# Nanobody mutations at the surface of a bacterial STAS domain

The target is a bacterial STAS domain-containing protein, possibly one domain of a longer chain. Its site combines a loop with neighbouring helices and mixes hydrophobic and acidic side chains. All structures and outcomes here are computed predictions, untested by experiment.

Target: MSHIERKDGVVTMKPGVDIVASQCVGLKKEFLEIINSGEKKISIDLSETEMIDSSGIGLLISIRNSLANNGGGEIELIHLSDDLRQLFKVMRLDNHFTIR

Starting nanobody: QVQLQESGGGLVQAGGSLRLSCTASGRTSSIFIMGWFRQAPGKDREFVAAILWSLGNTDNAGSVKGRFTISRDNAKNTVYLQMNSLKPEDTAVYYCAAFESFSRGGLRSADYWGQGTQVTVSS

Folding the sequences together gives this model.
């Protein structure tokens, strides 16, 4: 399931599942709880995520907007595979997220 | 399932133009990304261009930037690749691809592939 770590003012959230339509309601709830608790810096660890579909992209954008509306910074994505990293770059999604 | 049908390939002189078409049929509502890839003899299949189905964002590989343009016809479930200023290096089999999701397999993990159409650019 998801794993959450708080360190040095950053909340790192690892979904632990694919970010696809069937998972989005639960994931959205978890991220909104983080944001509503006042956290301003969120890092999403994709090391255990094999797939992201269009619903998943919409979720990530929604979370970024919610964080910004609560005075937070950018969303960071970490531990993407090289292939997934390239796909995000090709589709210019790296303009919406900090990808490490 | 989704079927992809390419057309428009052929022989063209360097500096010329071709327009490739790819029509999707079947259960196309699940398509997230469509794109074009190419494979020259003895080389790996490489990315050429892609379009986000619902948002319309496009991007091209650096080697074809400014020469190739991907576009979409909403009414026909069709994507196009307009290829201008063709070079002998563009000679390859061109494949249409469709993605229902991003995966860790990246550009190699398309859910559907067309059969390919040959483009040959003579010097």
């Amino acid at each position: 399931m998801s794993h959450i770590e708080r360190k040095d003012g950053v909340v790192t959230m690892k979904p632990g599942v694919d970010i696809v339509a069937s998972q989005c309601v639960g994931l959205k709830k978890e991220f909104l709880e983080i944001i509503n608790s006042g956290e301003k810096k969120i890092s999403i660890d994709l090391s255990e995520t094999e797939m992201i579909d269009s619903s998943g992209i919409g979720l990530l954008i929604s979370i970024r907007n919610s964080l910004a509306n609560n005075g937070g910074g950018e969303i960071e994505l970490i531990h993407l595979s090289d292939d997934l990293r390239q796909l995000f770059k090709v589709m210019r999604l790296d303009n919406h997220f900090t990808i490490r | 399932q989704v079927q992809l049908q390419e057309s428009g390939g052929g022989l063209v002189q360097a500096g010329g133009s071709l327009r490739l078409s790819c029509t999707a049929s079947g259960r196309t509502s699940s398509i997230f990304i469509m794109g074009w890839f190419r494979q020259a003899p003895g080389k790996d299949r490489e990315f050429v261009a892609a379009i986000l189905w619902s948002l319309g964002n496009t991007d091209n590989a650096g080697s074809v930037k400014g020469r190739f343009t991907i576009s979409r016809d909403n009414a026909k479930n069709t994507v196009y690749l307009q290829m201008n200023s063709l070079k002998p290096e563009d000679t390859a089999v061109y494949y249409c691809a469709a993605f229902e999701s991003f995966s860790r397999g990246g550009l190699r993990s398309a859910d559907y592939w067309g059969q390919g159409t040959q483009v040959t650019v003579s010097s």

Numbering runs sequentially along each chain, with no antibody scheme. Initially, nanobody F32 in CDR1 rests against target D53, S54 and I57. In CDR2, L52 and D59 meet target V90, M91 and R92, while CDR3 lies along target M51 to D53. Each candidate mutates the parent sequence, meaning the best nanobody so far, and is compared with it.

## CDR3 along the target loop

With S101D and F102Y, predicted binding is weaker. In the parent, S101 lies against target M51 and D53, while F102 makes a backbone hydrogen bond with target I52 and touches L84 and L87. The candidate cannot be placed reliably. Repulsion between the new aspartate and target D53 is plausible, though neither mutation is isolated.

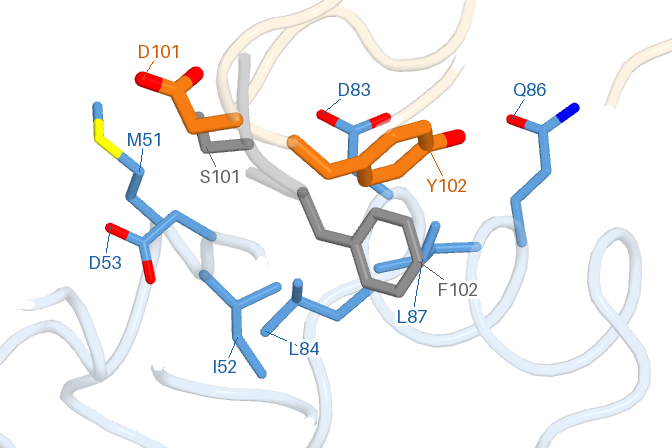
S101D and F102Y near target M51, I52, D53 and L87, with old side chains gray, new ones orange and target residues blue. The close-ups each come from a single predicted structure, whose polar contacts are dashed; the discussion ignores those that don't recur across predictions.

S101G with L107Y makes the modelled interaction much stronger, giving a new parent sequence. Glycine only grazes target M51, I52 and D53, position 107 trades a faint touch on target Q86 for one on V90, and F102 loses target L84. These contacts do not explain the gain.

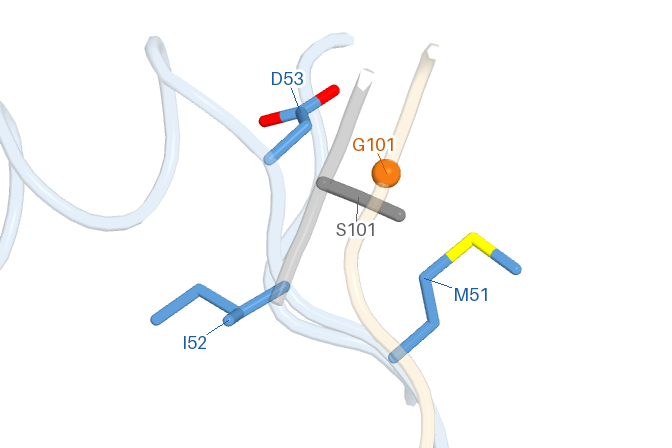
S101G beside target M51, I52 and D53.

## CDR3 between target E50 and the helices

Predicted affinity falls sharply with R104K and G106S. The parent's R104 forms a salt bridge and a backbone hydrogen bond with target E50, bonds to the S47 backbone and touches S81. The G106 backbone bonds to target D83. No dependable pose remains, so keeping a positive charge at 104 is not enough in this pairing.

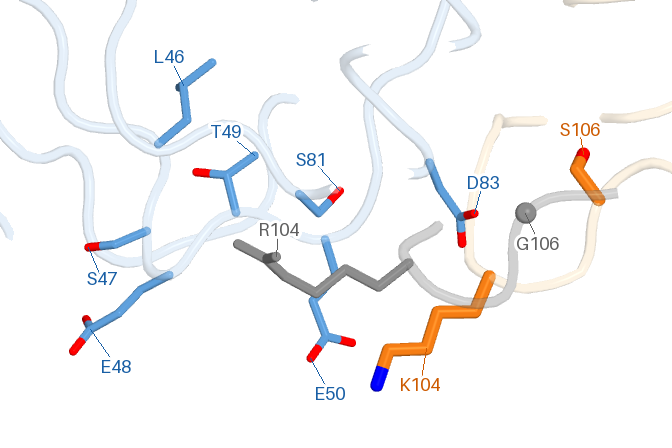
R104K and G106S near target S47, E50, S81 and D83.

The candidate carrying N57Q and R104N scores below the parent. In CDR2, glutamine sits more firmly against target M91 than asparagine did. N104, however, merely brushes target E50 and D83, and losing arginine's salt bridge and hydrogen bonds is the likelier cost.

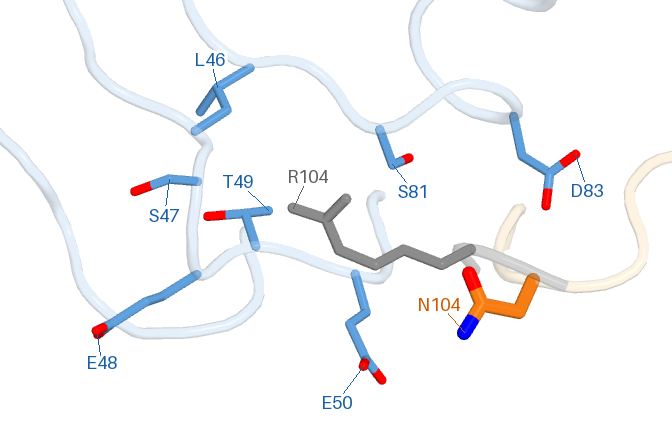
R104N near target S47, E50, S81 and D83.

R104L plus Y107F also weakens the modelled interaction. F107 settles against target Q86 and V90, where tyrosine only skimmed V90. Leucine cannot reproduce arginine's polar contacts with target E50 and S47, again suggesting that this acidic edge prefers arginine.

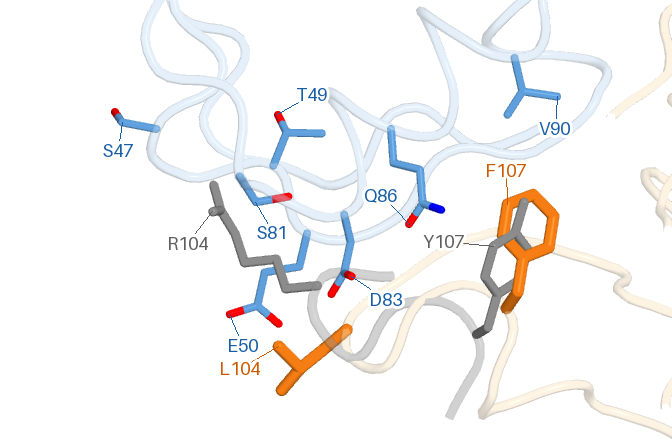
R104L and Y107F with target S47, E50, Q86 and V90.

For F102L with S103G, predicted affinity falls. L102 keeps the backbone bond to target I52 and the contact with L87, but exchanges D83 for F88. G103 gives up serine's packing against target M51 for light touches on E50, M51 and L84. Either mutation could be responsible.

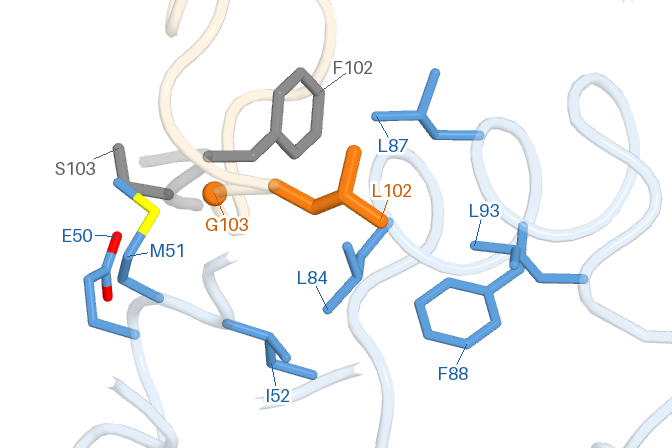
F102L and S103G among target M51, I52, L87 and F88.

Combining R104L with G105P makes predicted binding much weaker. The model finds no convincing arrangement for the complex. Arginine's bonds are removed again, and proline may distort the loop where glycine passed lightly over target D83.

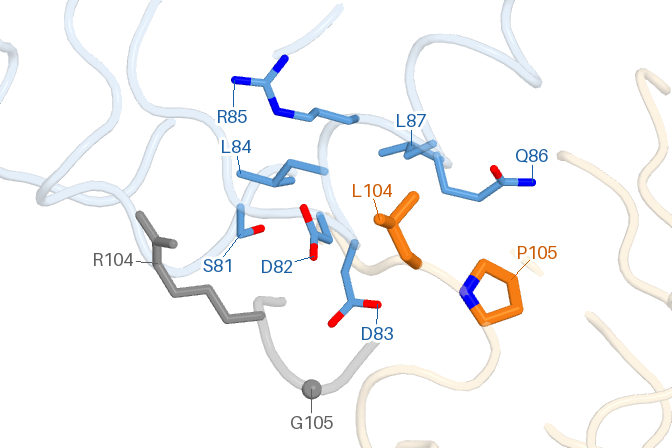
The R104L and G105P candidate laid onto the parent's pose, near target S81, D83 and Q86.

G101A and G106Y together score below the parent. Alanine adds packing against target M51 and D53, and F102 regains target L84. Y106 only grazes target D83, losing the backbone hydrogen bond that glycine made. That loss may matter here, but the two effects cannot be separated.

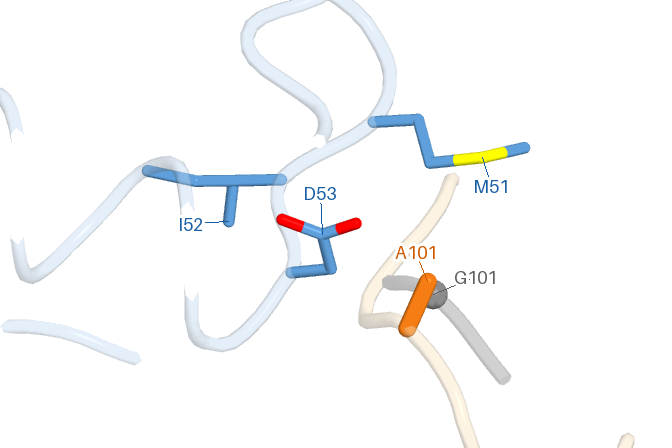
G101A beside target M51, I52 and D53.

## CDR3 around target M51 and I52

With G101S and F102Y, predicted affinity rises, and both mutations enter the parent sequence. The restored serine rests against target M51. Tyrosine keeps phenylalanine's backbone bond to target I52 and its contacts with D83 and L87. Since Y102 is accommodated here, S101D becomes the stronger suspect in the first candidate.

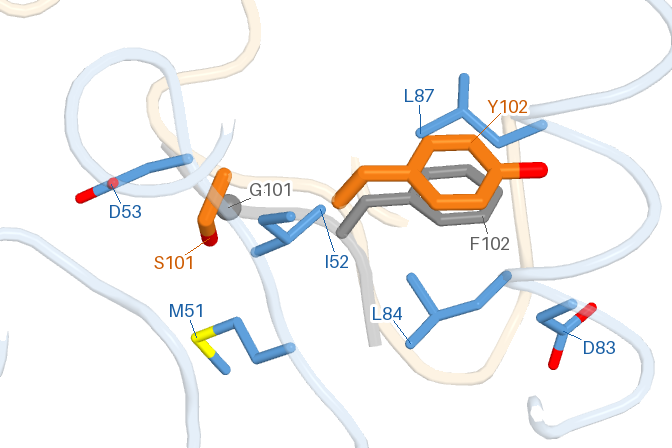
G101S and F102Y with target M51, I52, D83 and L87.

S103G alone strengthens the modelled interaction and is carried forward. Serine's contact with target M51 gives way to glancing ones with E50, M51, D83 and L84, while R104 regains its backbone hydrogen bond with target E50. Glycine may let the loop align better. This also points to F102L as the earlier liability, although that parent differed.

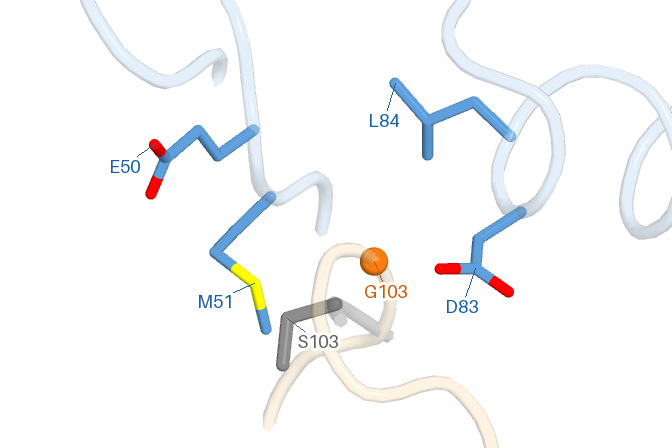
S103G near target E50, M51, D83 and L84.

T58I with S101P scores far below the parent. In CDR2, T58 had only marginal contact with target V90 and M91, whereas S101 lay against target M51 and D53. The candidate has no reliable pose. Proline may strain the backbone just before Y102's hydrogen bond, though T58I could contribute.

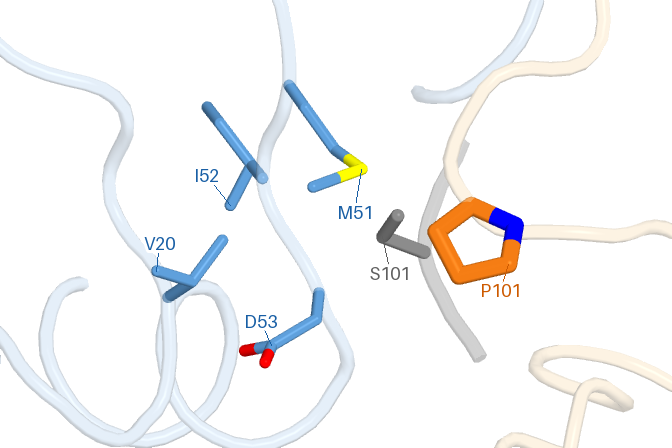
S101P near target V20, M51, I52 and D53.

## CDR1 and its neighbours around target D53

On its own, F32L weakens predicted binding. Phenylalanine spans target I52, D53, S54, I57 and L87, but leucine reaches only D53 and S54. S101 also loses target M51. The larger ring appears necessary to bridge the loop and the hydrophobic helix residues.

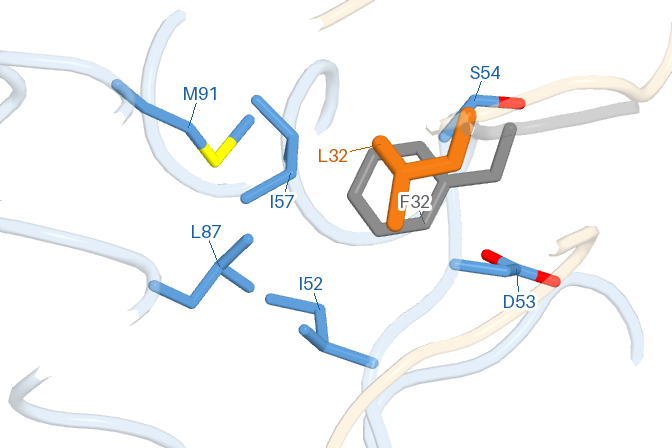
F32L among target I52, D53, S54, I57 and L87.

Pairing F32Y with S101A brings a large drop in predicted affinity. Tyrosine loses target I52 and I57, while alanine keeps serine's contacts. G106 gains a backbone bond to target D83, but N57 loses its hydrogen bond and packing with target M91. The added hydroxyl may suit this hydrophobic spot poorly, though S101A could share the blame.

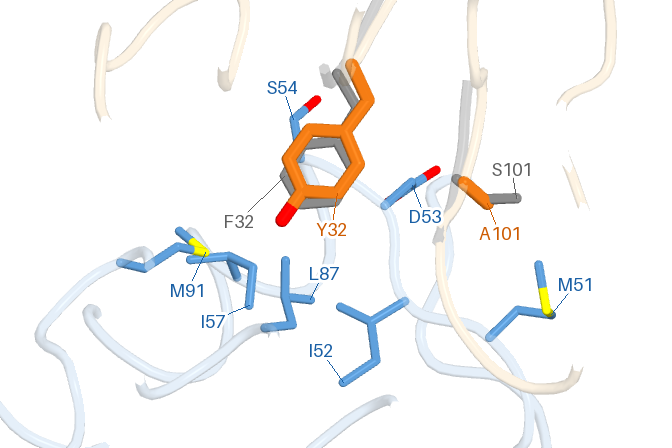
F32Y and S101A with target M51, I52, D53, I57 and L87.

The modelled interaction gets much weaker with S101E and G106T. No trustworthy pose emerges. Like aspartate, glutamate would put a negative charge where serine meets target D53. Threonine also adds a branched side chain where G106 skimmed target D83, so the cause remains uncertain.

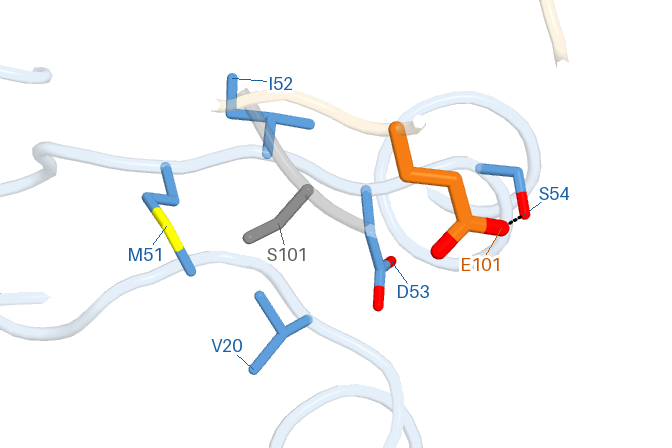
S101E near target M51, D53 and S54.

F32L with N57M scores below the parent. Leucine again loses target I52, I57 and L87, and S101 again leaves target M51. Methionine still touches target M91 but lacks asparagine's hydrogen bond to its backbone. F32L alone could account for the decline.

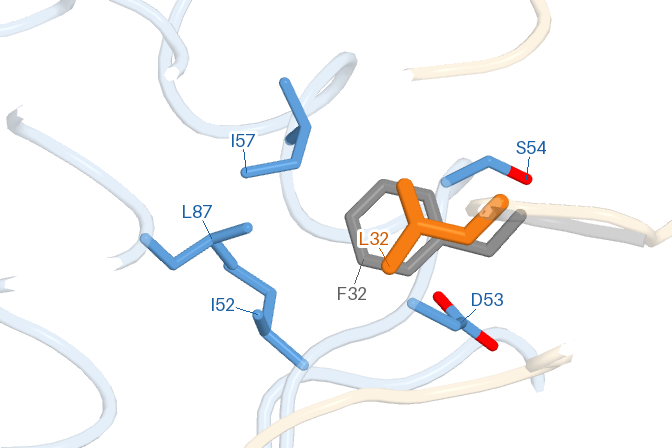
F32L beside target I52, D53, S54, I57 and L87.

## CDR2 and CDR3 around target V90

L52I and G106Y raise predicted affinity, and the parent sequence takes both. Nanobody position 52 shifts from target M91 and L93 to V90 and M91. Position 106 moves from grazing target D83 to grazing V90, and R104 gains target M51. Meanwhile, F32 loses target I52 and N57 loses its M91 contacts. Better coverage of hydrophobic V90 may help, but neither mutation earns the credit alone. G106Y's earlier showing came with a different partner and parent.

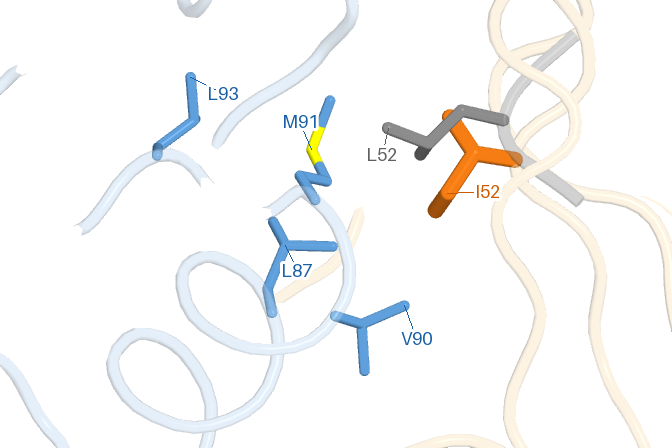
L52I against target L87, V90, M91 and L93.

With the reversions G103S and Y106G, predicted binding is much weaker. S103 rests against target M51 again, G106 bonds to target D83, and Y102 gains target L84 and a bond to the D83 backbone. R104, though, loses its packing against target E50 and M51. Its seating may matter more than the added bonds, consistent with the benefit of S103G alone.

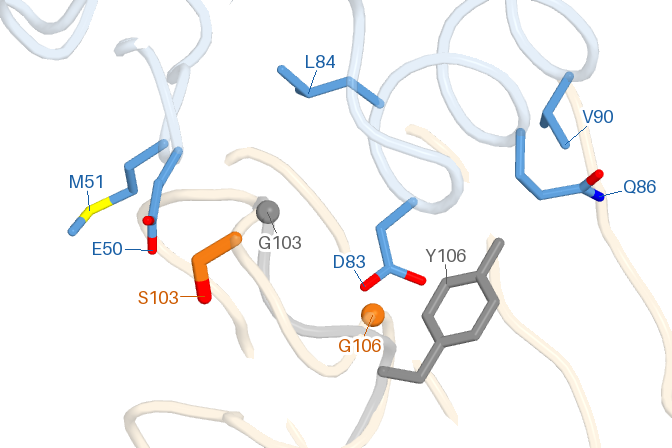
G103S and Y106G with target E50, M51, D83 and V90.

## The resulting interface

The best design is the candidate that adds L52I and G106Y. It also carries F102Y, S103G and L107Y, with serine back at 101. It scores far above the starting nanobody, and its interface is predicted with confidence.

Final nanobody: QVQLQESGGGLVQAGGSLRLSCTASGRTSSIFIMGWFRQAPGKDREFVAAIIWSLGNTDNAGSVKGRFTISRDNAKNTVYLQMNSLKPEDTAVYYCAAFESYGRGYYRSADYWGQGTQVTVSS

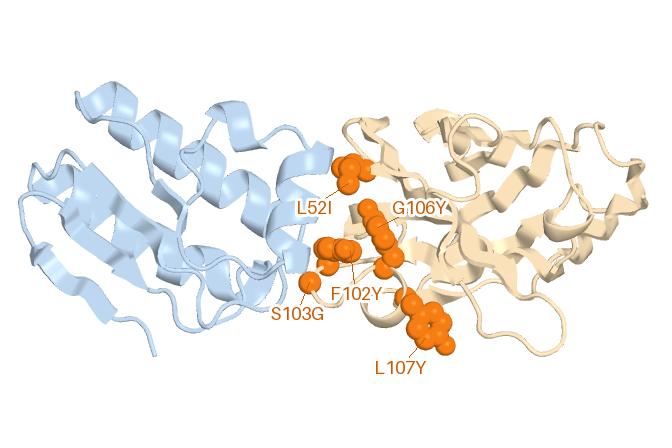
The whole final complex, with the target pale blue, the nanobody pale orange and side chains that differ from the start as orange spheres.

The predictions favor phenylalanine at nanobody position 32, covering target D53, S54, I57, L87 and M91. In CDR2, they favor hydrophobic I52 against target V90 and M91, supported by hydrogen bonds from N57 to the V90 backbone and from D59 to target Q86.

In CDR3, they favor a small, uncharged residue at 101 and an aromatic one at 102, whose backbone pairs with target I52. Glycine suits 103, arginine at 104 supplies the salt bridge to target E50, and the G105 backbone bonds to target D83. Tyrosines at 106 and 107 belong to improved candidates, but their individual value is unresolved.

The clearest things to avoid are leucine at 32 and replacing R104, although the latter is only tested alongside other mutations. With the same caveat, the predictions disfavor tyrosine at 32, leucine at 102, acidic residues at 101, and proline at 101 or 105.